Substitutions in a minibinder against an insect acylphosphatase

The target is an acylphosphatase from Endopterygota, possibly just one domain of the protein, and the binder is a helical minibinder of 66 residues. All structures and binding effects described here come from computation rather than measurement.

Target sequence: MIRFVLLACLLFSSSFPVKLSRSAGEEMEMSRMLAVDFEVFGIVQGVFFRKYTQKRSKELGLKGWCMNSPNGTVIGHMEGTKAQINEMKQWLRYVGSPQSRIDKTEFRNEKEISKPSFINFEVRK

Starting binder: QLERYIRDLERIIRNYRQFKRQVEQLEQQQQGEGGRERREEAREMLEELEDDVENRQQIVLNEANQ

Co-folded model of the target and the binder:
Amino acid sequence: MIRFVLLACLLFSSSFPVKLSRSAGEEMEMSRMLAVDFEVFGIVQGVFFRKYTQKRSKELGLKGWCMNSPNGTVIGHMEGTKAQINEMKQWLRYVGSPQSRIDKTEFRNEKEISKPSFINFEVRK
Amino acid sequence: QLERYIRDLERIIRNYRQFKRQVEQLEQQQQGEGGRERREEAREMLEELEDDVENRQQIVLNEANQ
Repeated sequence: MIRFVLLACLLFSSSFPVKLSRSAGEEMEMSRMLAVDFEVFGIVQGVFFRKYTQKRSKELGLKGWCMNSPNGTVIGHMEGTKAQINEMKQWLRYVGSPQSRIDKTEFRNEKEISKPSFINFEVRK
Repeated sequence: QLERYIRDLERIIRNYRQFKRQVEQLEQQQQGEGGRERREEAREMLEELEDDVENRQQIVLNEANQ
């Protein structure tokens, strides 16, 4: 009885370090610094979309910029941790400014970076 | 396709008109130096909306010419 319990505990204990390493690996992954470009389609001009994008980005700690495109979209660039970027991706896909209608959002050129290239989040003209 | 662009433009123009009235009300309530910063910010936001309306009008015009 006791010998089988000890063997099961040893097998379970050796699984614990792997499972704990996977959880720590998930935390390290969410802390990676990323850069990504975005484009938001819909009613996103004339509704303060860029101003709300700046506000939300600053709340999350993201750096970068956004602007109106001549095609009626809002385009931009954001840099931050993967956790921050994931939060902003949800906002850019499903929330937006109060009067906006988001038809779709595209993300491009996602890459890992060593340090941010911007010190703030700006609305460009 | 054009009909949707026109409806979107109409919504954007309504939002612009509503905000413009709010800015005009703010300017009446906060005359003088005590409210200057708030009035200047409100005018900048109104200019942003005017630019956006003009851009959307051009998009609708371009679609109508196709």

The site comprises the target's Q45–F48 loop, flanked by I43 on a strand and the positively charged R50 and K51 on a helix, together with the N68–G72 stretch. Each variant is made from and compared with the reference, the best design so far.

The first variant combines N15->L in the binder's helix 1 with D52->P in helix 2. Both original residues hydrogen-bond to the backbone of target G46, and D52 also engages target Q45, R50 and N68. The variant ranks higher and becomes the reference. L15 only grazes the target, P52 rests against target Q45 and G46, and binder E48 picks up a G46 hydrogen bond. That may compensate, but the contacts do not readily explain the gain.

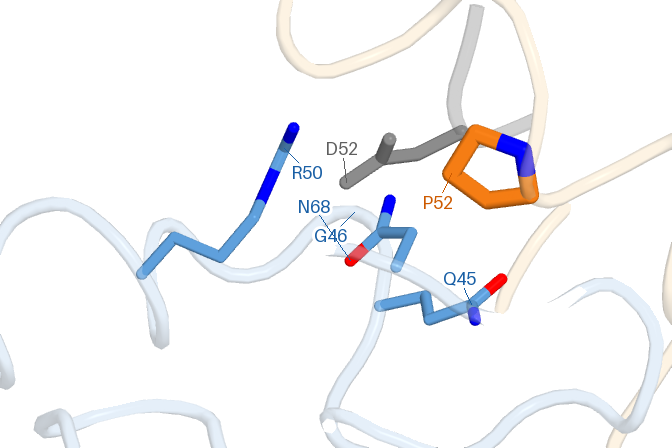
D52->P beside target Q45, G46, R50 and N68, with the old side chain gray, the new one orange and target residues blue. Dashes in these pictures mark polar contacts in a single prediction; only those that persist from model to model count as bonds in the text.

G35->A changes a binder loop residue with no lasting target contact. The result is a predicted gain, and the substitution is kept. A35 also stays clear of the target, so any benefit is probably indirect, perhaps through a less flexible loop.

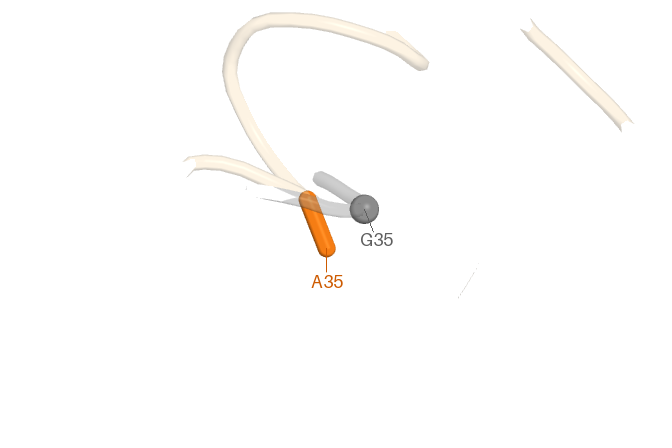
G35->A, with no target residue near enough to draw.

P52->D returns aspartate to where proline lies against target Q45 and G46. The modelled interaction gets stronger, and D52 carries forward. The binder shifts, and D52 recovers its salt bridge to target R50 and hydrogen bonds to G46 and N68. A carboxylate probably suits these polar groups, and aspartate also restores a backbone NH that proline cannot offer the helix.

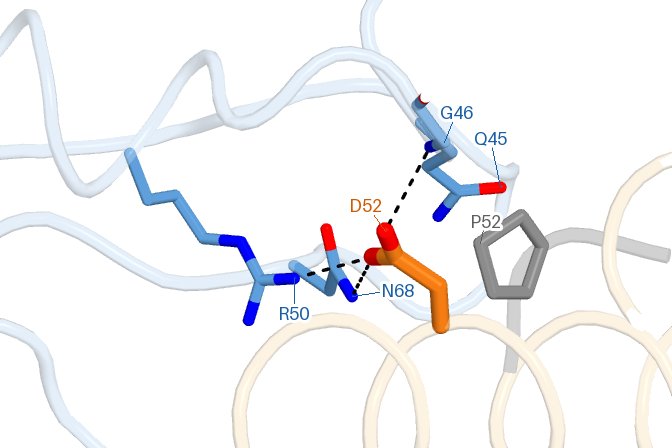
P52->D with target Q45, G46, R50 and N68.

L15->T and D52->N replace a leucine touching target G46 and the aspartate bonded to target G46, R50 and N68. The predicted loss is large, and the reference stands. This variant cannot be placed reliably on the target. Losing the charge facing R50 is a plausible cause, though threonine, a poor helix former, may contribute.

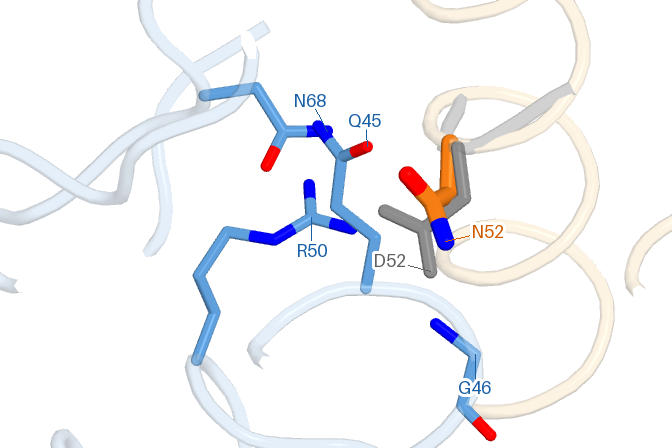
D52->N overlaid on the earlier complex, near target Q45, G46, R50 and N68.

L15->N replaces the same leucine on target G46, while R38->E reverses a helix 2 charge with no steady target partner. This is expected to be a stronger binder, and both are kept. N15 again hydrogen-bonds to the G46 backbone, while E38 stays out of contact. The restored bond or less long-range repulsion from the positive site could be responsible.

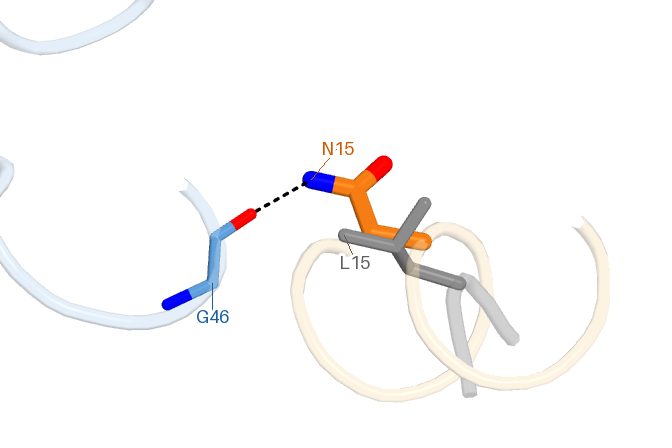
L15->N next to target G46.

E48->Q and I59->E both fall in helix 2. Binder E48 sits against target F48, forms a salt bridge with R50 and hydrogen-bonds to the backbone of R50 and K51, while I59 touches target P70. The variant ranks far lower and is dropped. Q48 still meets target F48 and R50 but lacks those polar bonds, and E59 still meets P70. The missing carboxylate at binder position 48 seems the likelier cause.

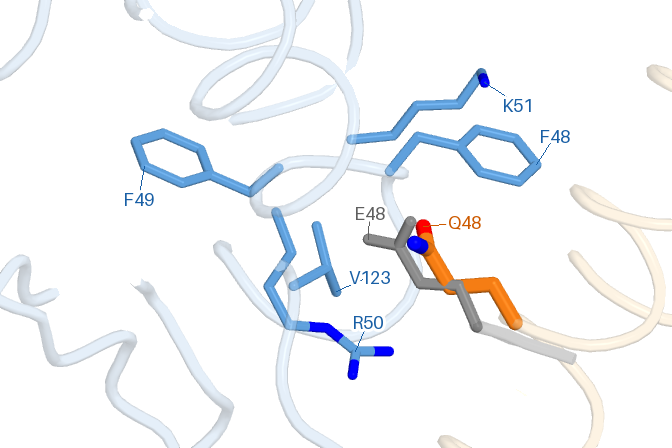
E48->Q among target F48, F49, R50 and K51.

M45->R, E48->D and D51->E come together. Binder M45 lies on target F48 and K51, E48 holds target R50 and K51, and D51 bonds to target R50 and N68. The modelled interaction gets much weaker, so none is kept. No dependable bound arrangement emerges. Arginine may repel target K51, and aspartate may be too short to replace E48, but the effects cannot be separated.

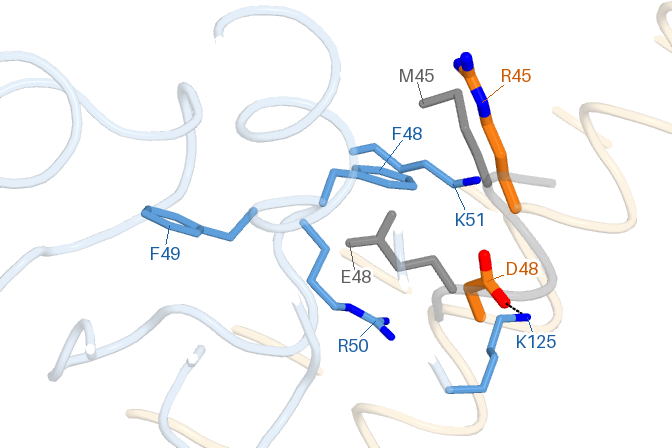
E48->D and M45->R near target F48, R50, K51 and K125.

N15->S shortens the side chain bonded to target G46, and N55->Y enlarges a helix 2 residue contacting target Q45, N68 and S69. A predicted loss leaves the reference unchanged. S15 scarcely reaches G46, while Y55 lies along N68 and S69 and bonds to their backbone. Binder E48 also loses some of its hold on target R50, so the tyrosine's contacts may not offset what is lost.

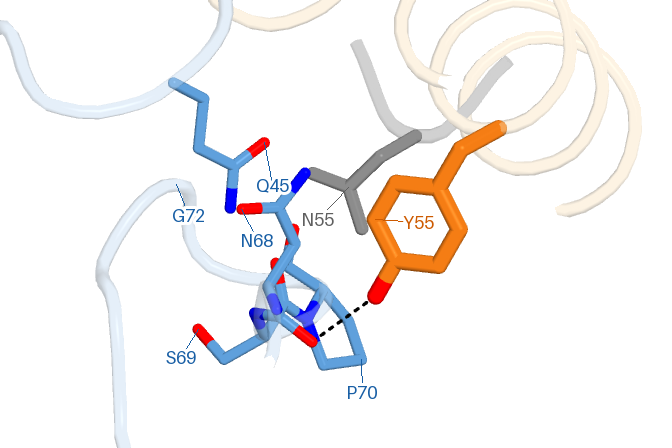
N55->Y with target Q45, N68, S69 and P70.

I12->S, E48->W and D52->N alter a helix 1 residue resting on target Q45 and G46, plus two acids paired with target R50. The variant ranks far lower and is set aside. Its position on the target is uncertain. Lost charge, lost nonpolar surface and tryptophan's bulk could each play a part.

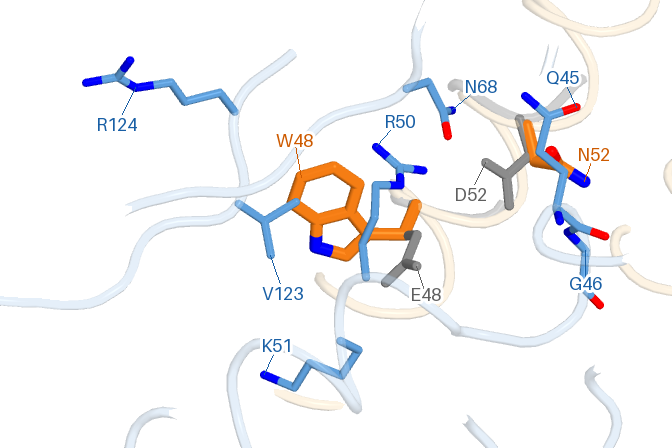
E48->W and D52->N overlaid on the earlier complex, near target Q45, G46, R50, K51 and N68.

L26->F changes a helix 1 residue outside the interface, and I59->A trims the side chain on target P70. The expected result is a weaker binder, and the pair is not adopted. F26 makes no steady target contact and A59 only brushes P70, which suggests that covering the proline ring takes a larger side chain.

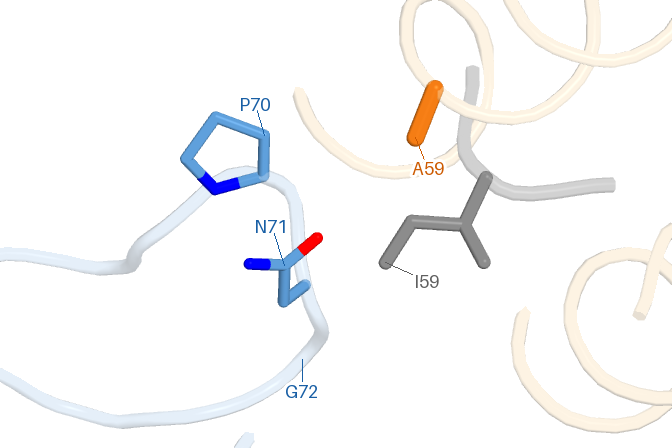
I59->A beside target P70, N71 and G72.

R11->T and M45->L replace a helix 1 arginine bonded to the backbone of target Q45 and the methionine on target F48 and K51. A large predicted loss follows, and the reference holds. The variant has no reliable placement. Threonine may lack the reach, or branched leucine may fit less well than flexible methionine.

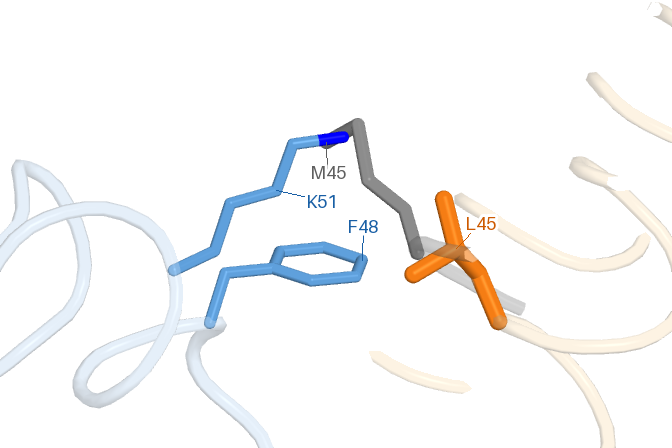
M45->L with target F48 and K51.

E41->M removes a helix 2 acid that lies against target K51. The modelled interaction gets much weaker, so E41 stays. M41 has no steady target contact, and binder E48 loses its backbone hydrogen bonds with target R50 and K51. Negative charge here may help seat this end of the helix.

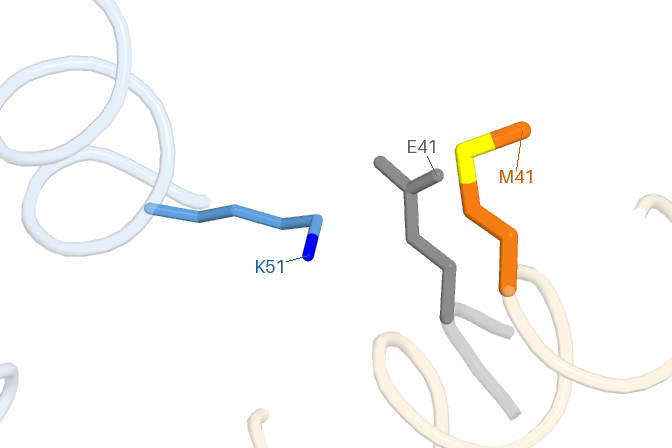
E41->M near target K51.

I12->M changes the residue on target Q45 and G46, and E48->Q neutralizes the acid held against target F48, R50 and K51. The variant ranks lower and is discarded. M12 keeps only G46, Q48 hardly meets the target, and salt bridges from binder E44 and D51 disappear. This again suggests that glutamine cannot stand in for E48, although neither variant tests it alone.

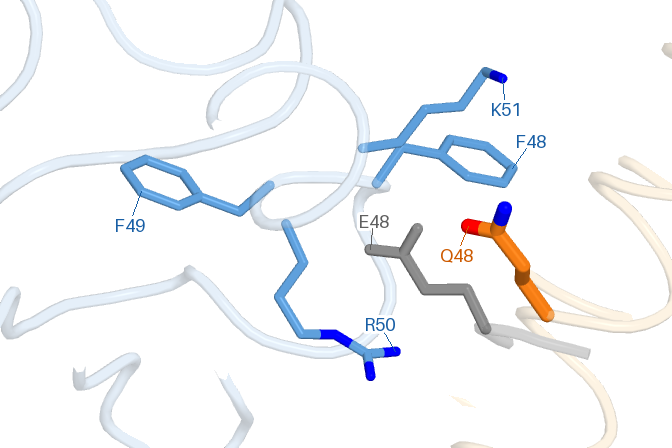
E48->Q beside target F48, F49, R50 and K51.

Q18->E and L26->F change helix 1 residues without steady target contacts, while R56->M replaces a helix 2 arginine hydrogen-bonded to target Q45. Together they give a predicted gain and form the new reference. M56 rests on Q45, E18 and F26 remain off the interface, and binder E41 gains a salt bridge to target K51. The new packing or the more negative overall charge may help, but no single substitution can be credited.

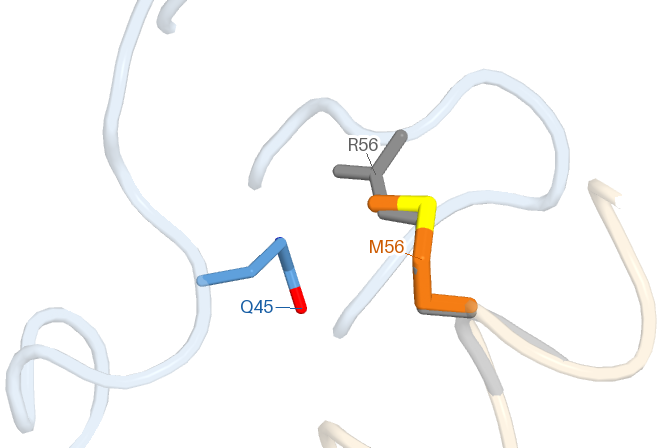
R56->M beside target Q45, with the old binder overlaid on the new complex.

F26->W enlarges a residue away from the target, and I59->R replaces the isoleucine on target P70. This is expected to be a weaker binder, and neither is kept. R59 bonds to the backbone of target P70 and N71 and touches G72, but the binder shifts and its N55 no longer rests on target N68. The new bonds may not repay that displacement.

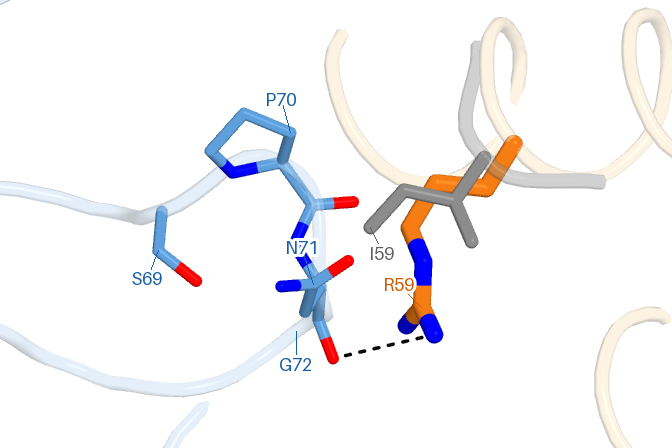
I59->R with target S69, P70, N71 and G72.

R11->S shortens the arginine that lies on target I43 and bonds to the backbone of Q45. The variant ranks lower, so R11 remains. S11 makes no steady target contact, probably because it cannot span the gap.

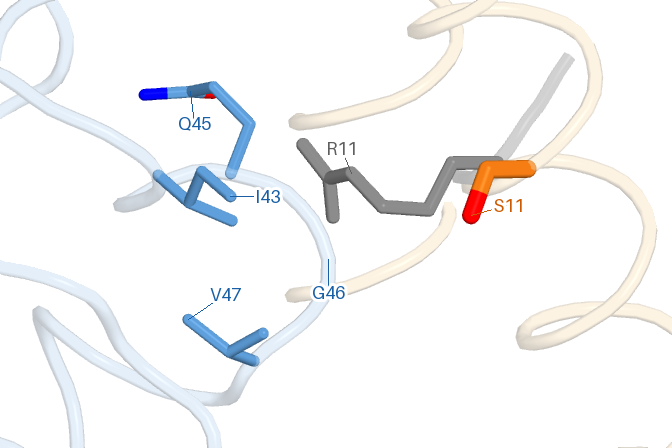
R11->S near target I43, Q45, G46 and V47.

The best design carries Q18->E, L26->F, G35->A, R38->E and R56->M. It ranks far higher than the start, and its interface is predicted with confidence.

Final binder: QLERYIRDLERIIRNYREFKRQVEQFEQQQQGEGAREEREEAREMLEELEDDVENMQQIVLNEANQ

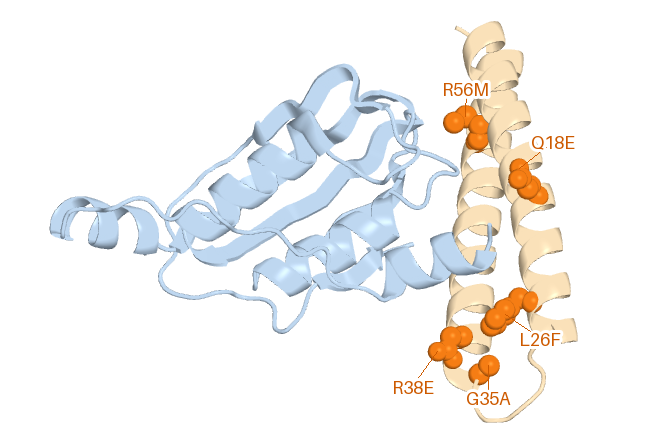
The final complex, with the target pale blue, the binder pale orange and side chains that differ from the start as orange spheres.

The predictions favor an acidic face on helix 2, with binder E48, D51 and D52 meeting target R50, and E41 meeting target K51. They also favor side chains that reach the target's exposed backbone: R11 to Q45, N15 and D52 to G46, and N55 to S69. Nonpolar binder residues complete the interface, with I12 and M56 on target Q45, F19, M45 and L49 on target F48, and I59 on target P70. Single substitutions support R11, E41 and D52, although the early gain with L15 and P52 suggests that context matters. The other preferences rest on combined substitutions or modelled contacts alone.

The predictions argue against swapping the interface acids for amides, making binder position 41 nonpolar, or cutting R11 or I59 down to small residues. Extra hydrogen bonds do not guarantee a predicted gain when existing contacts are disturbed, and positions outside the interface deserve attention, since most of the retained substitutions lie there.